User: The target is a DUF4440 domain-containing protein from Achromobacter: MDTPPPQALALLRELRSAFIQGDWTALRATFAHAQFSIKGSATTVESFQRFLHARRFVLTDLVLERVLDLRARDDALVLNGRYALIGQRGTQASRDGIICDATLSLARSGALWLVTSLHAVCPPERALWHNRPNAEAPIDFADASACDGLALASHGIVAGCPWR

The starting antibody Fv, numbered sequentially along each chain, is: VH: QVQLVQSGAEVKKPGSSVKVSCKASGGSFDDVYIIWVRQAPGQGLEWMGRIDPYSGIANYAQKFQGRVTITADKSTTTAYMELSSLRSEDTAVYYCARRVSILGGPITYDWGQGTLVTVSS VL: DIQMTQSPSTLSASVGDRVTITCRASQSDIFSVAWYQQKPGKAPKLLIYKVSNLQSGVPSRFSGSGSGTEFTLTISSLQPDDFATYYCQQDYKLPWTFGQGTKLEIK

Computed backbone of the complex, before any changes:
Amino acid sequence: MDTPPPQALALLRELRSAFIQGDWTALRATFAHAQFSIKGSATTVESFQRFLHARRFVLTDLVLERVLDLRARDDALVLNGRYALIGQRGTQASRDGIICDATLSLARSGALWLVTSLHAVCPPERALWHNRPNAEAPIDFADASACDGLALASHGIVAGCPWR
Amino acid sequence: QVQLVQSGAEVKKPGSSVKVSCKASGGSFDDVYIIWVRQAPGQGLEWMGRIDPYSGIANYAQKFQGRVTITADKSTTTAYMELSSLRSEDTAVYYCARRVSILGGPITYDWGQGTLVTVSS
Amino acid sequence: DIQMTQSPSTLSASVGDRVTITCRASQSDIFSVAWYQQKPGKAPKLLIYKVSNLQSGVPSRFSGSGSGTEFTLTISSLQPDDFATYYCQQDYKLPWTFGQGTKLEIK
């Protein structure tokens, strides 16, 4: 029930900003010494970047829809949150999304707060899609066959990368 | 102690292109952005764009979209900014900078010395 | 794009004065703002990052604050070395826009 420390809240905002603007340099450095997973999709920040890139998906917003659990101390914060991951495919204004439950752990080390882990589950039944002219299936963030740097271009399927 | 050395001053005619180089020594291109900023005579700073040399992905300010290309060569630790279809208002000093951002921590910049590009009509 | 509007455009002050420069963002939800000092013929120098954090090697008379749409740089006791042009920049959302600058002149 403690109020999160201001520096921990600032780090949460920085993480959101980094994902939305695609600050992959900062994200790679941050998670080099932290745990990261999106169940069934990615086990590293780099593989998550490749997963999104292969689907031509660009995150445009991360919305914390609901706090499921929050444990805050002077030296640690664990946030279990329900997030809407919102983005665009291709060059147009169609918006795809999915509701993910993510557990984010922060810890204080000296004067700094650090990310120690991020774990997320994005069930495909929580996919959101908004008024697309050709209603494509929502992006599946739980697809275990995500392109982990081994995409097969068997027929020029770049637009629908098999992520295998 | 990273040093960024930019290519020398250039004089260009309207309608041509310019390519400014930015070589880093004493530091890597791992987990950094290379930023390009310009400043016209007597004017303020203007952010042009950035590149992640690891991925090769660049982002540009809308004003320069379609005229600017930012690239990087990791093997030589050199970034490049090319501006095409030059006009007299493109006369400016062009700066590169190496930006390191630590989430939850500091931001560090190492600046180049600047490159004067003069577009004379 | 997010516009950053600085005030004043020019500020005259004497050594020892407290000066404040304001930067207003065109949108709320900006949580990272930087302040730079620039002297003629030189590259900008980072003073403040992430709204209020003092860069290493910058004198403690410099401070930053703000939230929402309004951000400030304060110099608590002006020194001769502080006469320069100052810029704010939001580096939270692309593109990373600068304010137009504030020239700080000796009175």

Model: All structures and effects on binding here are computational predictions, not measurements.

User: Do heavy G104Y and light F31R make this binder stickier?

Model: No, it is predicted to be about equally sticky, so the start remains the running best. In CDR-H3, Y104 trades glycine's backbone hydrogen bond to target E14 for bonds to the backbone of target Q7 and L11. In CDR-L1, packing on target R13 gives way to a like charge near target R16. Gains and losses may cancel.

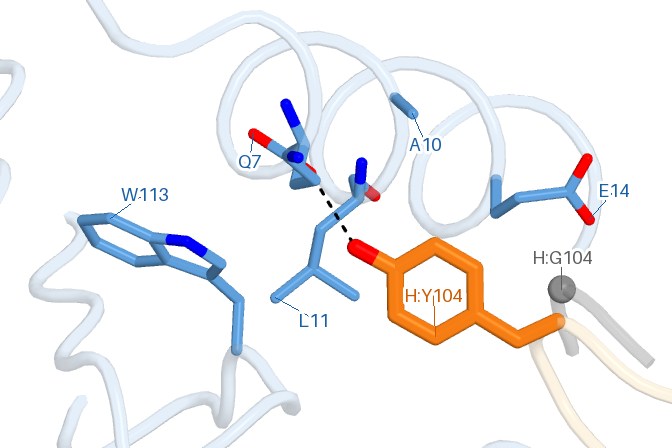
Heavy G104Y near target Q7, A10, L11 and E14, with the old side chain gray, the new one orange and target residues blue. These views use one predicted model apiece and draw its polar contacts as dashes; the text goes by what most predictions agree on, which may be fewer bonds.

User: In which direction does heavy S55A push binding?

Model: Nowhere; predicted binding stays put. This CDR-H2 serine only grazes target Q49, and alanine grazes Q49 and R50, so the hydroxyl seems dispensable.

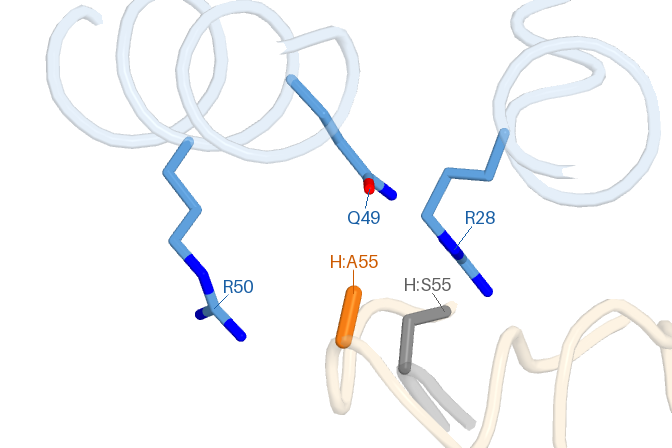
Heavy S55A with target R28, Q49 and R50.

User: How do heavy I57Q and L103T look for binding?

Model: Poor; modelled binding deteriorates. Heavy 57, in CDR-H2, loses only a faint contact with target Q49. Heavy L103, in CDR-H3, lies against target L15, A18, A26 and T30, a largely nonpolar helical patch. Threonine hydrogen-bonds to T30 but leaves both alanines, which may be the cost, though the mutations aren't separated.

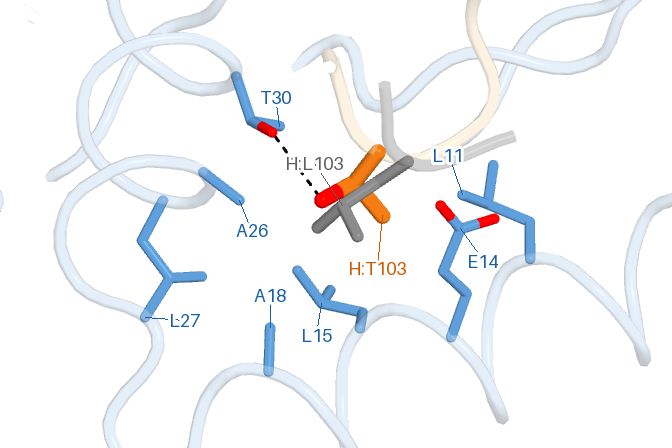
Heavy L103T with target L15, A18, A26 and T30.

User: Is binding impaired by heavy L103K?

Model: Yes, predicted binding is severely impaired, and the candidate has no reliable docked position. Lysine brings a charge to the patch that leucine covers, where shedding its water is probably costly.

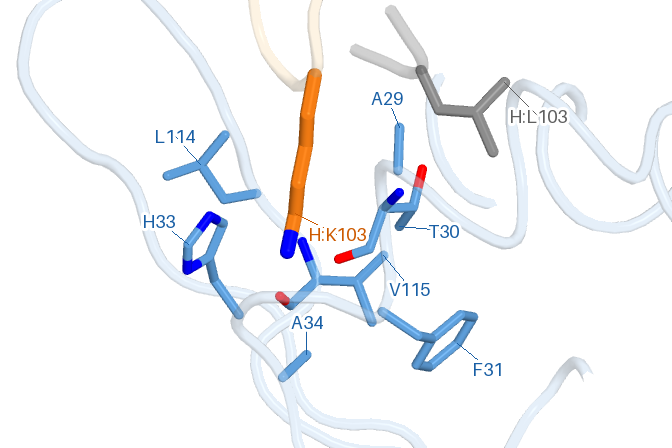
Heavy L103K laid onto the earlier pose, near target A29, T30, F31 and L114.

User: Does heavy D52K make the binder stickier?

Model: No, it is predicted to be far less sticky, with no trustworthy pose. This CDR-H2 aspartate rests against target T25 and forms a salt bridge with target R28. A longer, positive side chain plausibly crowds the site and repels that arginine.

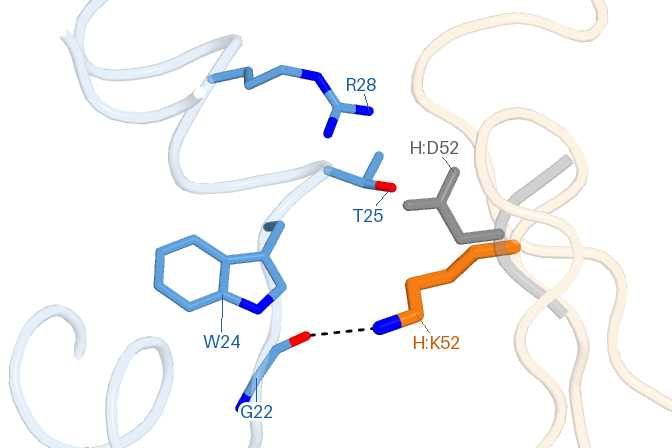
Heavy D52K with target T25 and R28.

User: Which way do heavy L103N and light F31Q push binding?

Model: Downward, in the prediction. Asparagine hydrogen-bonds to target T30 but gives up leucine's packing. Light Q31 leaves target R13 and only brushes S17, while light K50 loses its salt bridge to target E14. New CDR-H2 contacts with target Q49 and R50 apparently don't compensate.

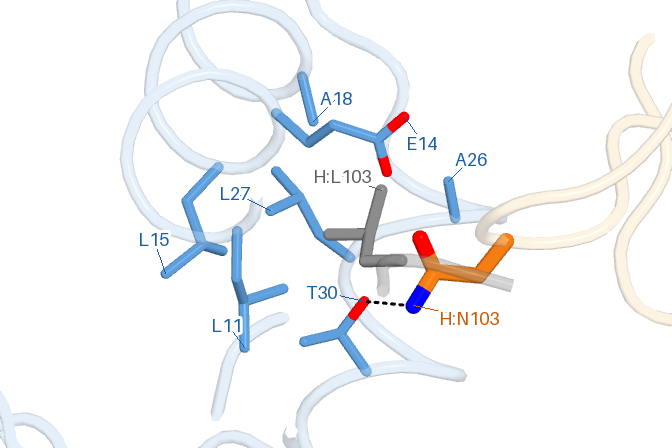
Heavy L103N with target L15, A18, A26 and T30.

User: How do heavy R99K and L103S look?

Model: Very poor; computed binding deteriorates sharply and the pose becomes uncertain. Heavy R99, in CDR-H3, has only a marginal contact with target D23. Losing leucine's nonpolar bulk is the likelier cause, but R99 could also support the loop.

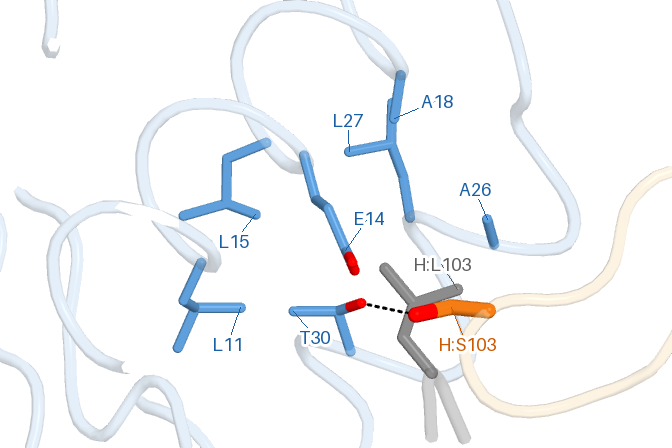
Heavy L103S with target L15, A18, A26 and T30.

User: Is binding impaired by heavy D31N and I57T?

Model: Not at all; predicted binding is enhanced, and this candidate becomes the running best. In CDR-H1, heavy 31 exchanges its salt bridge with target R28 for packing on T25, while heavy T57 makes no lasting contact. The pose shifts: heavy D52 gives up its own bridge to R28 and hydrogen-bonds to T25, and light D29 pairs with target R16. The new seating may explain the gain, but neither mutation can be credited alone.

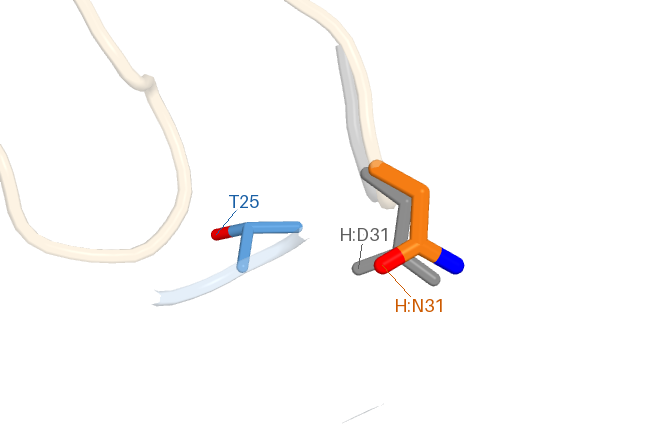
Heavy D31N beside target T25, with the old binder laid onto the new pose.

User: With both carried forward, does heavy I102R make it stickier?

Model: No, it is modelled as about equally sticky. Either side chain at this CDR-H3 position just skims target E14, so arginine's charge gains no salt bridge.

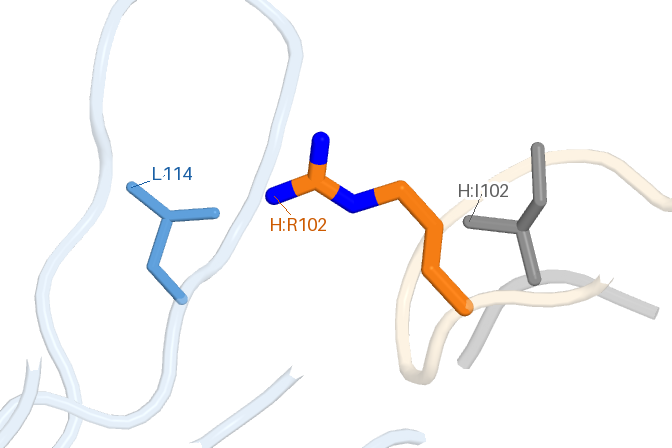
Heavy I102R near target L114.

User: In which direction does light D29E push binding?

Model: Predicted binding stays put. This CDR-L1 aspartate pairs with target R16 but also sits near the negative target D61. Glutamate keeps neither contact, and the pose shifts to put heavy N31 against target R28 and A29. Attraction and repulsion disappear together, perhaps offsetting each other.

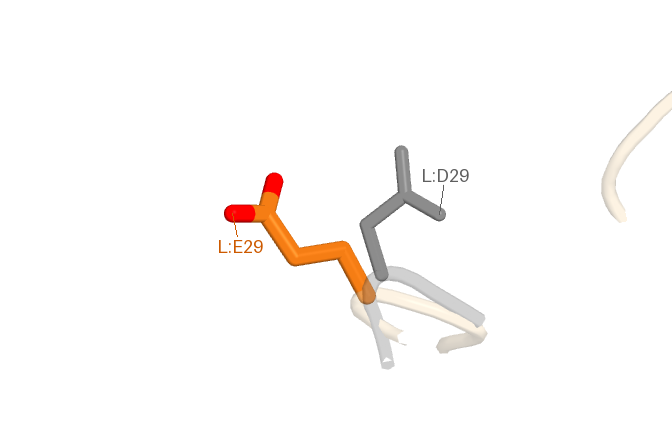
Light D29E, with the old binder laid onto the new pose and no target residue close enough to draw.

User: How do heavy L103F and light D29Q look?

Model: Poor; expected binding deteriorates. Phenylalanine keeps leucine's contacts with target A18 and A26 and reaches others, including L15, L27 and T30. But the pose moves, light Q29 loses the bridge to target R16, and heavy R50 loses a hydrogen bond to target Q21. Broader local packing need not improve the whole interface.

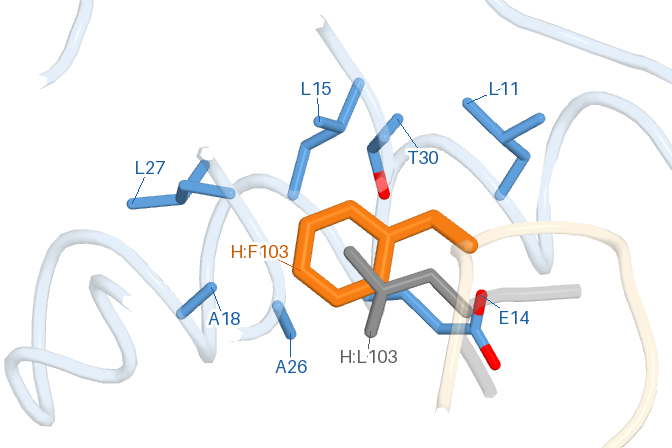
Heavy L103F with target L15, A18, A26, L27 and T30.

User: Is binding impaired by heavy L103K with G104N?

Model: Yes, it is predicted to be impaired. Lysine abandons target A18 and A26 and only grazes T30. N104 contacts target L112 in place of glycine's backbone bond to E14, and the pose shifts. This again fits a patch that disfavors charge, though N104 may contribute.

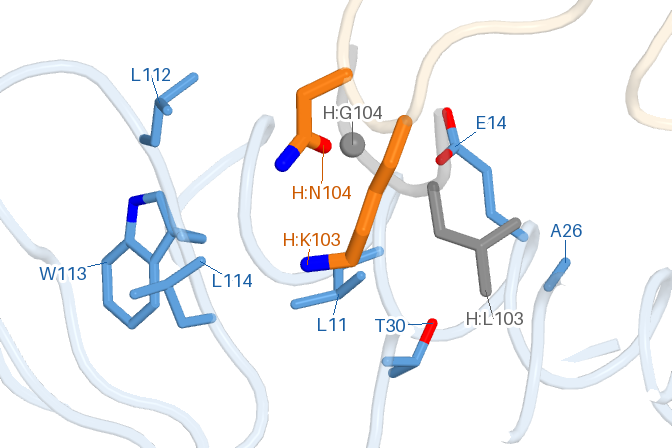
Heavy L103K and G104N with target E14, A26, T30 and L112.

User: Does heavy Y33S make it stickier?

Model: No, predicted stickiness is about the same. This CDR-H1 tyrosine packs against target D23 and hydrogen-bonds to it, whereas serine hardly reaches it. Heavy D52 regains its bridge to target R28 and heavy R50 bonds to the backbone of target G22, which may make up the loss.

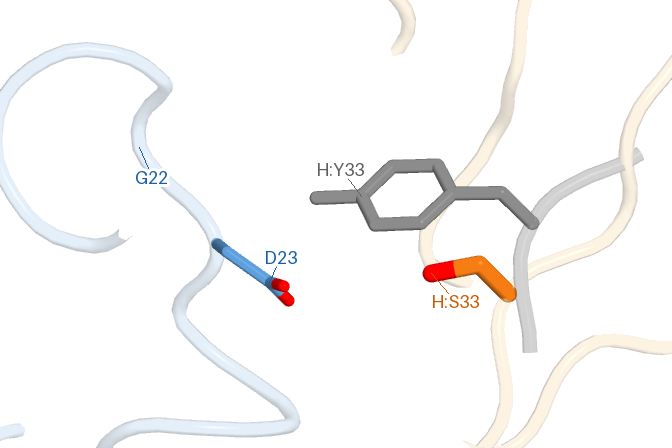
Heavy Y33S with target G22 and D23.

User: Which way do heavy N31Y and light F31Y push binding?

Model: Neither way, as modelled. Heavy Y31 extends its packing from target T25 to R28 and A29, and light Y31 keeps a ring against target R13. Heavy R50 loses a hydrogen bond to target Q21. Both tyrosines seem tolerated, with no net benefit.

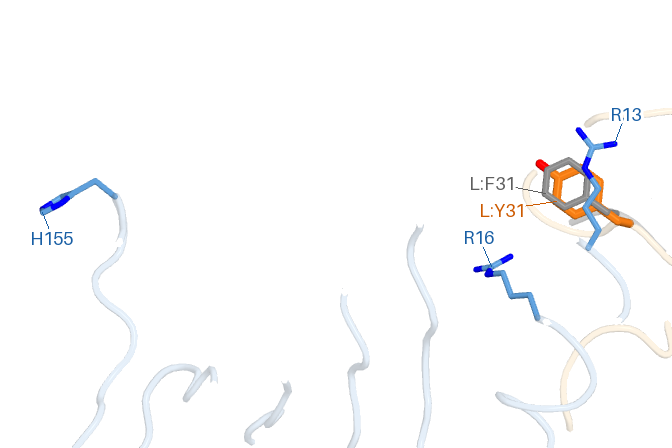
Light F31Y with target R13, R16 and H155.

User: How do light F31D and L94Q look?

Model: Unremarkable, with predicted binding essentially unchanged. Light D31 swaps packing on target R13 for a hydrogen bond to S17, and light Q94, in CDR-L3, loses leucine's contact with target Q21. The pose shifts, taking heavy R50's bonds to Q21 with it. New contacts from heavy N31 to target R28 and A29 may compensate.

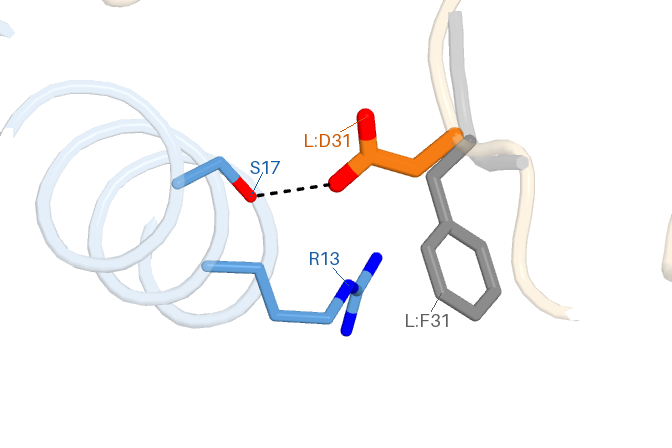
Light F31D with target R13 and S17, the old binder laid onto the new pose.

User: Is binding impaired by heavy L103F with light F31L?

Model: Yes, computed binding is impaired. Phenylalanine again spreads across the nonpolar patch, while light L31 lets go of target R13 and heavy R50 loses its bonds to target Q21. The tolerated D29E candidate shows a similar shift, so contacts don't fully explain the decline. Both F103 candidates fare worse, which casts suspicion on the ring without isolating it.

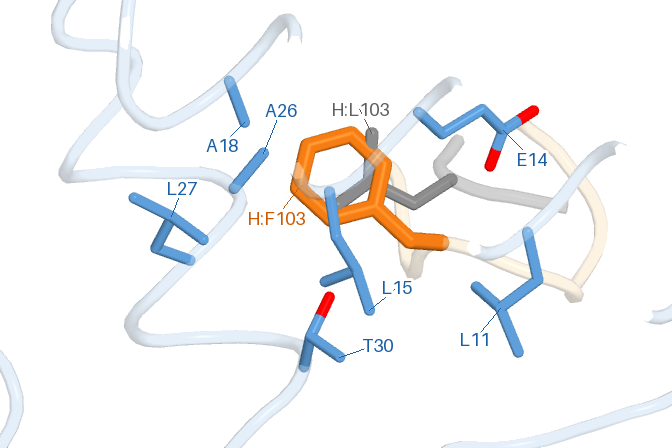
Heavy L103F with target L15, A18, A26, L27 and T30.

User: Does light K93R make it stickier?

Model: Yes, it is predicted to be stickier, and it becomes the running best. Both residues at this CDR-L3 position lie against target I20 and near the positive R16, but arginine adds a salt bridge to target D61. Its longer reach and broad charged group probably make that pairing possible.

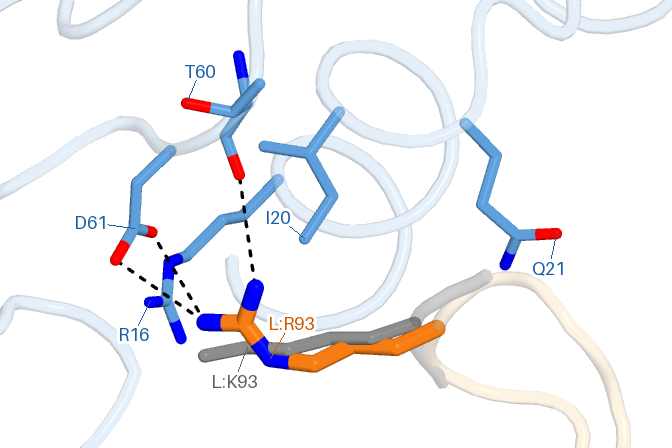
Light K93R with target R16, I20 and D61.

User: Which design is best overall?

Model: The one carrying heavy D31N, heavy I57T and light K93R. It is predicted to bind far better than the start, with a confidently modelled interface.

Its sequence is: VH: QVQLVQSGAEVKKPGSSVKVSCKASGGSFDNVYIIWVRQAPGQGLEWMGRIDPYSGTANYAQKFQGRVTITADKSTTTAYMELSSLRSEDTAVYYCARRVSILGGPITYDWGQGTLVTVSS VL: DIQMTQSPSTLSASVGDRVTITCRASQSDIFSVAWYQQKPGKAPKLLIYKVSNLQSGVPSRFSGSGSGTEFTLTISSLQPDDFATYYCQQDYRLPWTFGQGTKLEIK

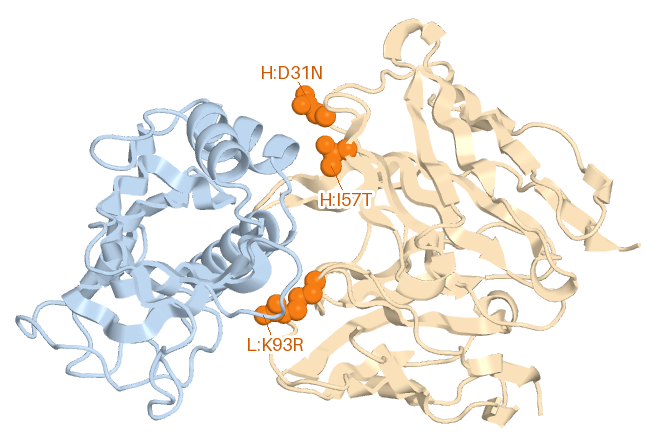
The final complex, target pale blue and binder pale orange, with side chains that differ from the start as orange spheres.

User: What does this target want from a binder?

Model: The predictions favor a medium-sized nonpolar side chain at heavy 103, against target A18 and A26. Every candidate replacing that leucine with a polar, charged or aromatic residue fares worse, though only lysine appears alone. They also favor aspartate over lysine at heavy 52, beside target T25 and R28, and arginine at light 93, reaching target D61. Heavy N31 and T57 are favored as a pair.

Around these, heavy R50 and light D91, Y92 and W96 hydrogen-bond to target Q21, and light K50 pairs with target E14, though none of these is varied. Heavy 33, 55 and 102 and light 29 and 31 tolerate some change without predicted gain. The main things to avoid are positive charge at heavy 52 or 103 and giving up that leucine's packing for a hydrogen bond.